# Recognition of a bacterial dehydratase by a nanobody

The target is a putative pterin-4-alpha-carbinolamine dehydratase from Bacillales, possibly one domain of the full protein.

Target sequence: MGSKLTAEEVKARLSELESWTVEEGKWLVKKYRFPAFAGSIAFVNRIADIAEAMNHHPMIAIDYRMVTLRLTSWNAGGLTELDFASVARYDEAYVGNADQHMPQRLL

The binder is a 116-residue nanobody, numbered sequentially along its chain.

Starting sequence: QVQLVESGGGLVQPRGSLRLSCAASGFILKYYDVSWYRQAPGKEREMVSTINPKGDKTNYSDSVKGRFTISRDNAKNTVYLHMNSLKPEDTAVYYCNAILFRRRPWGQGTQVTVSS

The target's site includes a helical stretch from A12 to E16, the loop residues L17 and E18, a helical face from E81 to E92, and the chain ends. Charged side chains surround nonpolar ones such as L82, F84 and A85.

All structures and effects on binding described here come from computation, not experiment. Each step makes substitutions in the reference, the best design so far, which is initially the starting nanobody.

## The binder's loops across the helices

Step 1 combines D33R, L100Y and F101L, and predicted binding is much weaker. The binder's D33 forms a salt bridge with target R89, while L100 rests against target R13, E16, L17, F84 and A88, and F101 against R13 and E16. The variant has no reliable placement. Arginine may repel R89, and tyrosine may fit the leucine's niche poorly, but these effects cannot be separated.

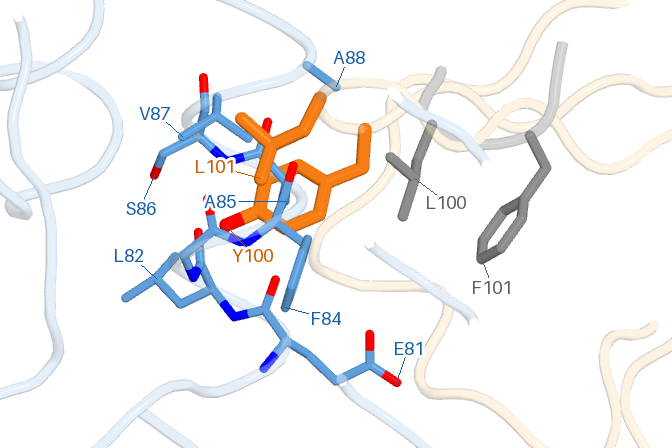
L100Y and F101L overlaid on the reference pose near target E81 to A88, with old side chains gray, new ones orange and target residues blue. Only one of the repeated predictions is pictured each time, with dashes for its possible hydrogen bonds; the text follows the consensus of the predictions, so the two can differ.

Step 2, with L100R, F101R and R103H, underperforms severely in silico, and no dependable complex emerges. Two hydrophobic side chains near target R13 become positively charged, which could bring repulsion. Mostly neutral histidine is also a poor stand-in for the binder's R103 in its salt bridge with target E18.

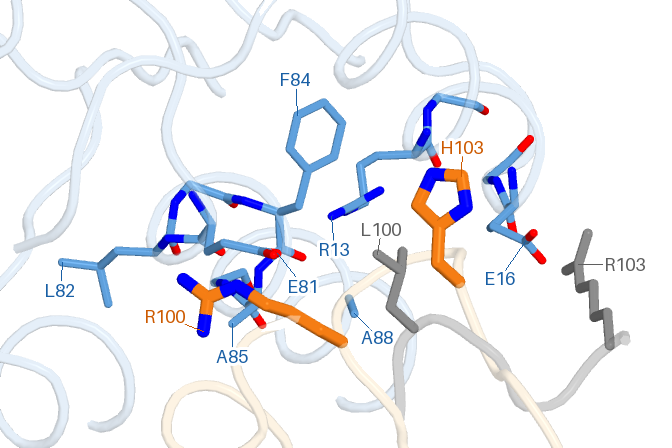
L100R and R103H overlaid on the reference pose, with target R13, E16, L17 and F84.

Step 3 pairs R102E with R104S and is computed to be highly unfavorable. In the reference, these arginines form salt bridges with target E92 and E16, respectively. Reversing one charge and removing the other plausibly spoils the match to an acidic surface, and the binding position becomes uncertain.

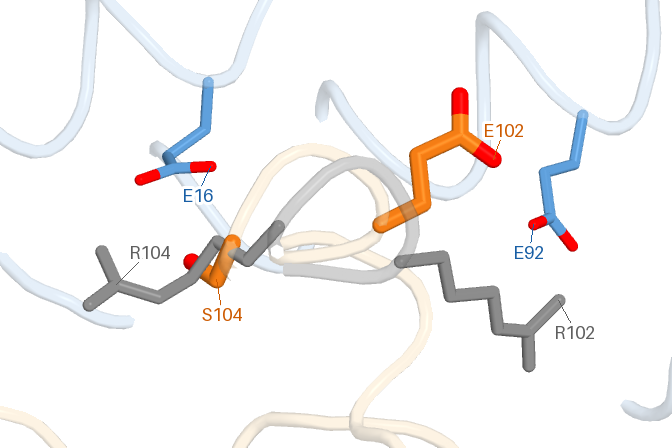
R102E and R104S overlaid on the reference pose, with target E16 and E92.

With N52Q and R104L in step 4, the modelled interface deteriorates sharply. The binder's N52 only grazes target R89, whereas R104 pairs with target E16. Leucine cannot make that salt bridge, which may explain why no clear docking arrangement remains, although the longer glutamine could contribute.

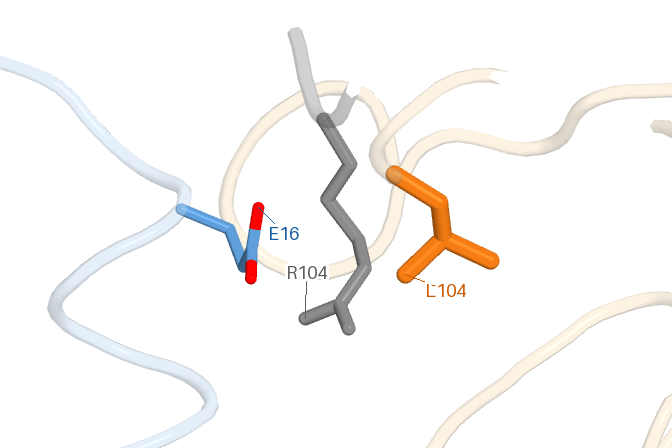
R104L overlaid on the reference pose beside target E16.

Step 5 introduces Y31S and D33H, giving far weaker predicted binding and no trustworthy pose. Serine lacks the ring with which Y31 covers target E81 and L82. Histidine lacks the negative charge that D33 presents to target R89. Either loss could loosen the hold of CDR1.

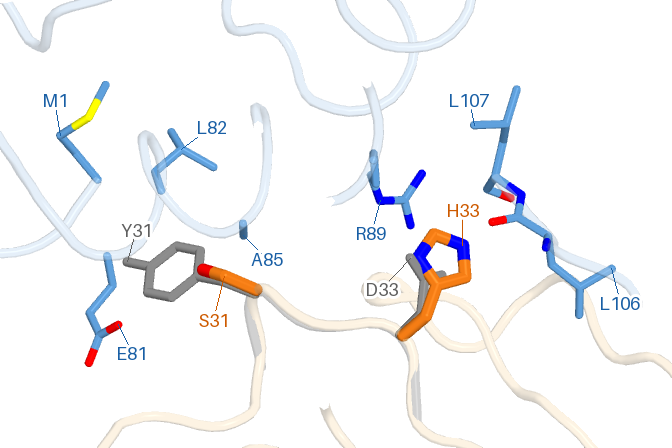
Y31S and D33H overlaid on the reference pose, with target E81, L82, A85 and R89.

## The helical face around E92

Step 6 brings together I28V, P53A and I99N, and the modelled interface improves. The binder's I99 lies against target A88, R89 and E92; N99 instead hydrogen-bonds to E92, suggesting that an amide suits this charged patch. V28 contacts target E81 and makes a backbone hydrogen bond to it, where I28 scarcely reached it. A53 largely gives up the proline's contact with R89.

The whole pose shifts, so no single substitution can take the credit. The binder's V2 now meets target A12 and E16, and the backbone of Y31 hydrogen-bonds to R89. Meanwhile, binder L100 leaves A88, F101 leaves R13, and R102 loses its salt bridge with E92. This variant becomes the reference.

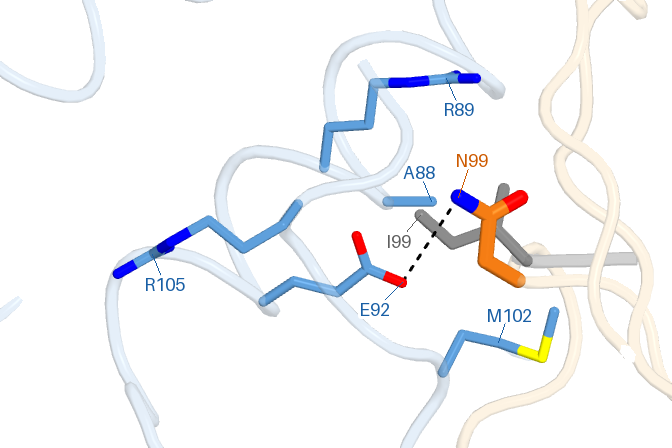
I99N with target A88, R89, E92, M102 and R105.

Step 7, comprising N99S, F101L and R104G, underperforms the new reference by a wide margin in silico. Serine may be too short to reproduce the hydrogen bond from N99 to target E92. At target E16, the ring of F101 and the salt bridge from R104 are both taken away, and the variant cannot be placed with confidence.

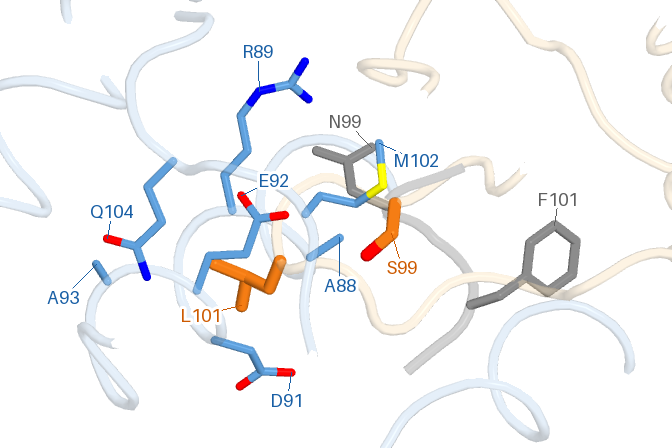
N99S and F101L overlaid on the reference pose, with target A88, R89, D91 and E92.

## CDR1 and the surface around E81

In step 8, Y31F, V34I and N52H make predicted binding weaker, and the pose moves. F31 still lies against target E81 and L82 but loses the contact with A85 and the backbone hydrogen bond to R89. The binder's N52 touches target L106 and hydrogen-bonds to its backbone, whereas H52 makes no lasting contact. Neither residue at binder position 34 engages the target steadily. The lost hydrogen bonds offer a likely explanation.

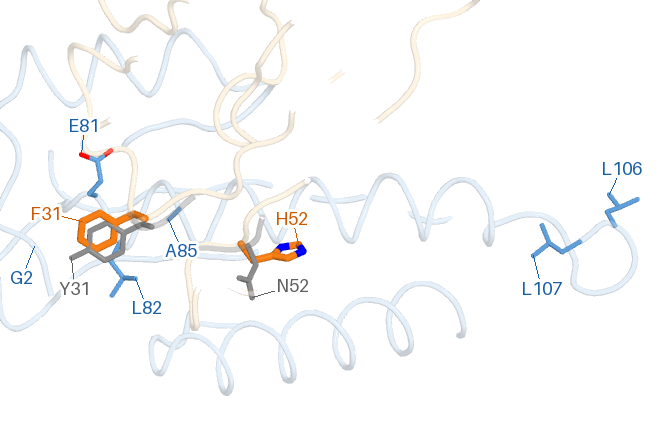
Y31F and N52H with target E81, L82, A85, L106 and L107.

F27H and N97E, in step 9, are computed to be strongly unfavorable, leaving the docking unresolved. The binder's F27 only brushes target R13 and E81, and N97 has no persistent target contact. Direct contacts therefore do not explain the result; altered support for the loops is one possibility.

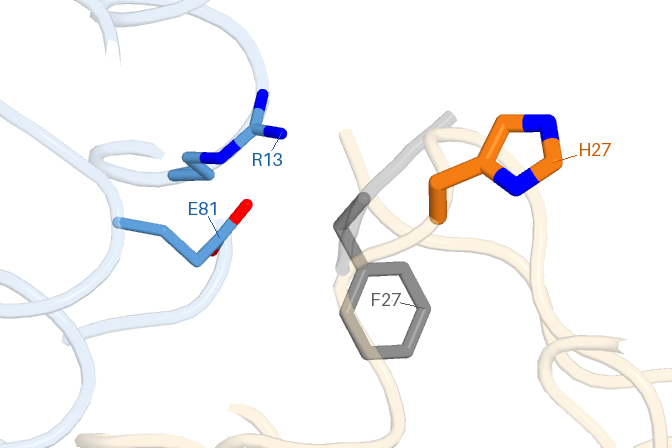
F27H overlaid on the reference pose near target R13 and E81.

Step 10 applies Y31G and I51T, and the modelled interface deteriorates greatly. Glycine removes the side chain covering target E81, L82 and A85, and its flexibility could unsettle the backbone hydrogen bond to R89. The binder's I51 is only in marginal contact with target L106, though threonine might affect the fold. No convincing pose is found.

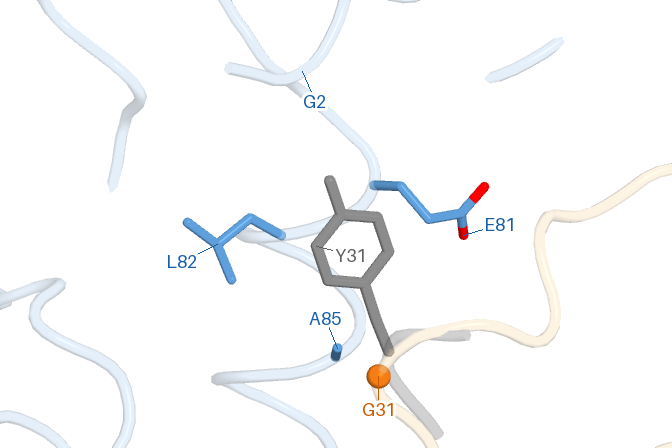
Y31G overlaid on the reference pose, with target G2, E81, L82 and A85.

For G26K and Y32F in step 11, predicted binding is far weaker and the orientation is uncertain. The binder's Y32 lies against target E81, F84 and A85 and hydrogen-bonds to E81; phenylalanine keeps the ring but lacks the hydroxyl. The backbone of G26 hydrogen-bonds to target R13, and lysine could disturb that geometry or repel the arginine.

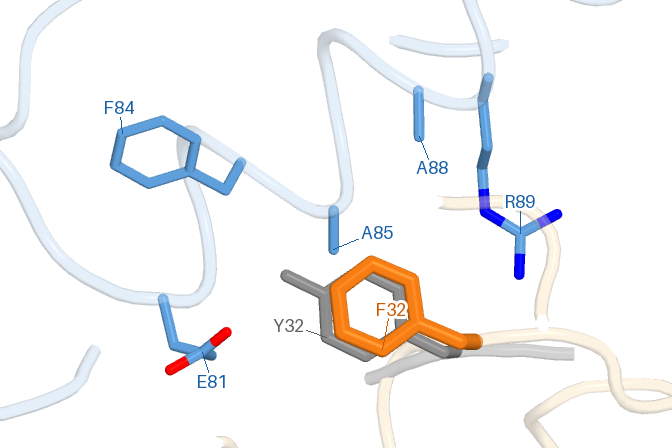
Y32F with target E81, F84, A85, A88 and R89.

Step 12 couples G26L with A98G and underperforms badly in silico, without a credible pose. The binder's A98 has no steady target contact, although glycine could loosen the base of CDR3. Leucine is uncharged, so if position 26 is responsible, the backbone shape that glycine allows near target R13 may matter more than charge.

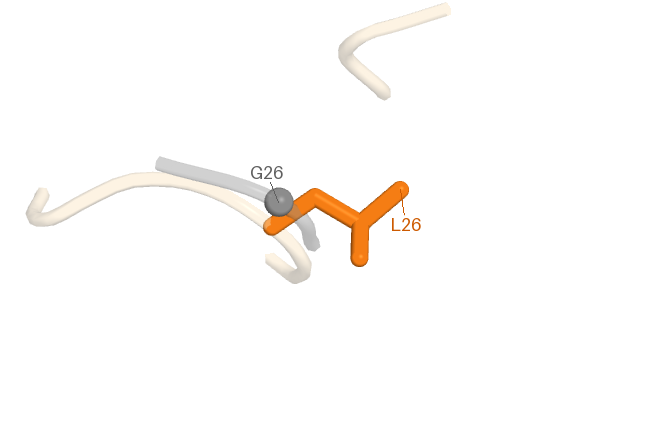
G26L, with no target residue close enough to be drawn.

With Y32A, S35F and L100T, step 13 is computed to be very unfavorable. Alanine removes both the hydrogen bond to target E81 and the ring against F84 and A85. Threonine offers less surface than L100 does to target E16, while phenylalanine adds bulk at a position with no steady target contact. Any of these could account for the lack of a settled complex.

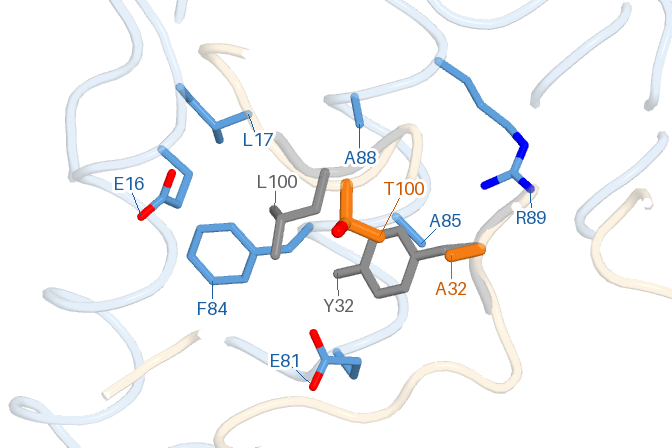
L100T and Y32A overlaid on the reference pose, with target E16, L17, E81, F84 and A85.

## The acidic edge at E16 and E18

Step 14 makes Y31N, R102W and R104K, and the modelled interface deteriorates markedly, with no well-defined pose. Asparagine cannot match the reach of Y31 over target E81, L82 and A85. The binder's R102 shares a backbone-to-backbone hydrogen bond with target E16, which bulky tryptophan might displace. Lysine retains the charge that R104 presents to E16, but its own effect is hidden by the other substitutions.

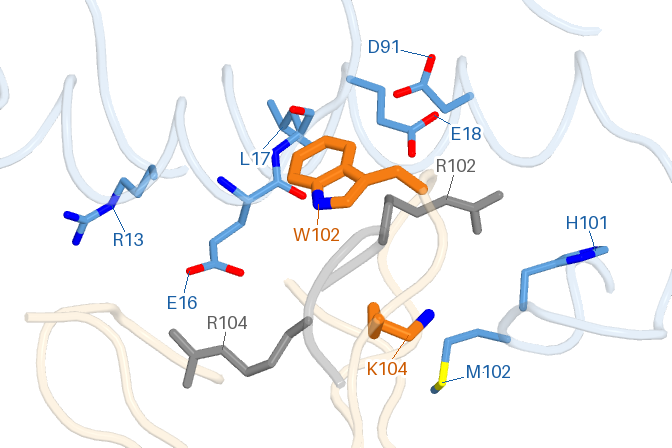
R102W and R104K overlaid on the reference pose, with target R13, E16, E18 and D91.

Y32D and R104I give much weaker predicted binding in step 15. Aspartate replaces a hydrogen-bond donor to target E81 with a like charge, and isoleucine cannot form the salt bridge to target E16. Both plausibly work against these glutamates, and the binder finds no reliable position.

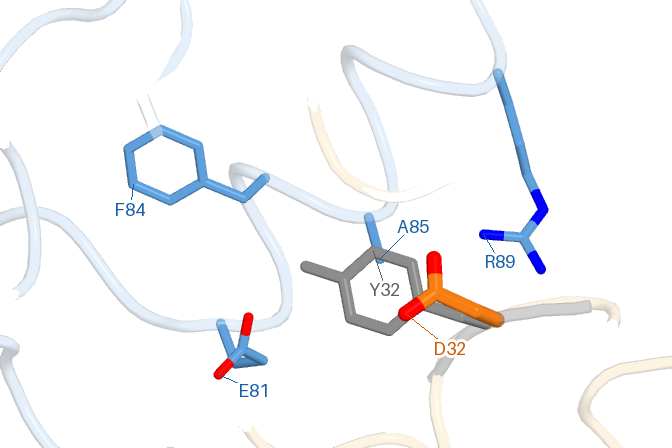
Y32D overlaid on the reference pose, with target E81, F84, A85 and R89.

Step 16, with G26R and F101S, underperforms heavily in silico and yields no firm placement. As with lysine and leucine, arginine at binder position 26 may distort the backbone that meets target R13. Serine also removes the broad surface that F101 lays against target E16.

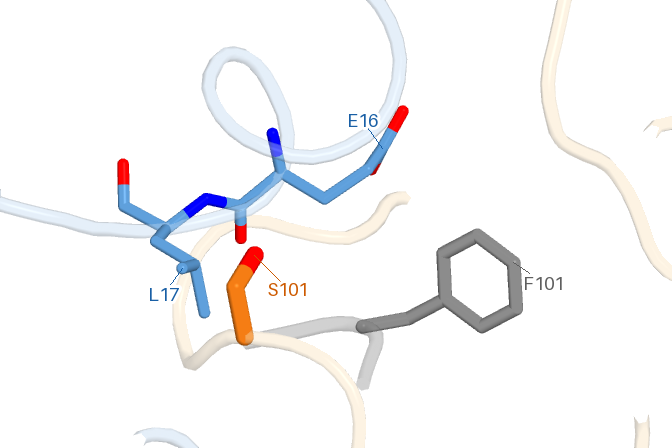
F101S overlaid on the reference pose near target E16 and L17.

Step 17 joins T50E with R103K, and predicted binding is stronger. The binder's E50 lies against target L106, which T50 hardly reached. R103 contacts target E16, L17 and E18 and hydrogen-bonds to the backbone of L17. K103 keeps that bond and the contacts with both glutamates, and adds a hydrogen bond to the backbone of S15, perhaps because its compact ammonium group fits among the carbonyls. The binder's R102 also gains contact with target D91. Both substitutions are retained, though their separate contributions are unknown.

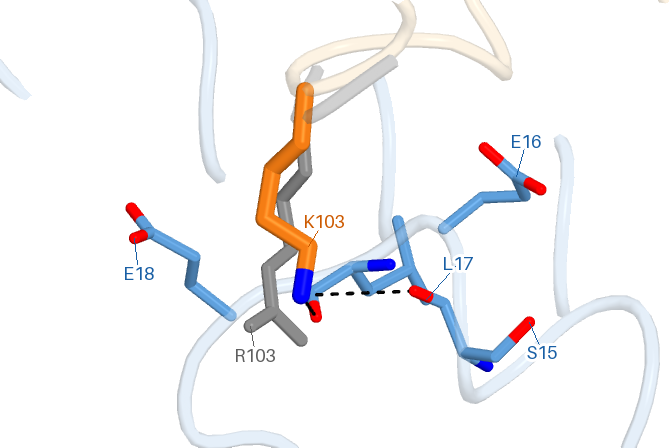
R103K with target S15, E16, L17 and E18.

## The assembled interface

The best design is that of step 17, carrying I28V, T50E, P53A, I99N and R103K. It far outperforms the starting nanobody in silico, and its modelled interface is moderately confident.

Final sequence: QVQLVESGGGLVQPRGSLRLSCAASGFVLKYYDVSWYRQAPGKEREMVSEINAKGDKTNYSDSVKGRFTISRDNAKNTVYLHMNSLKPEDTAVYYCNANLFRKRPWGQGTQVTVSS

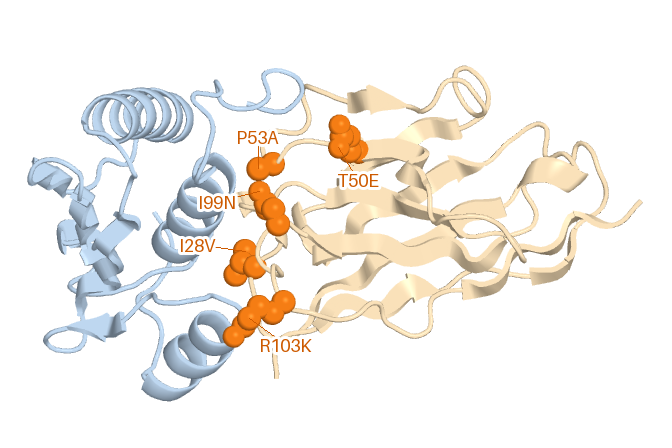
The final complex, with the target pale blue, the binder pale orange and side chains that differ from the start as orange spheres.

Since substitutions were always made in groups, preferences at individual positions remain inferences. On the target's E81 face, the predictions favor tyrosines at binder positions 31 and 32, covering L82, F84 and A85, with Y32 donating a hydrogen bond to E81. They also favor a small hydrophobic residue at 28, an acid at 33 for target R89, and an amide at 99 for target E92, although D33 sits close to the like charge of E92.

Along the target's R13 to E18 edge, the favored binder has glycine at 26, large hydrophobic side chains at 100 and 101, and lysine at 103 for the target backbone. Arginines at 102 and 104 seem worth keeping, although the salt bridge from R104 is not among the final contacts. Binder E50, N52 and K57 meet the target's tail at L106 and L107.

The predictions argue against adding a side chain at 26, trimming either CDR1 tyrosine, removing the acid at 33, or placing a negative charge directly against the target's glutamates.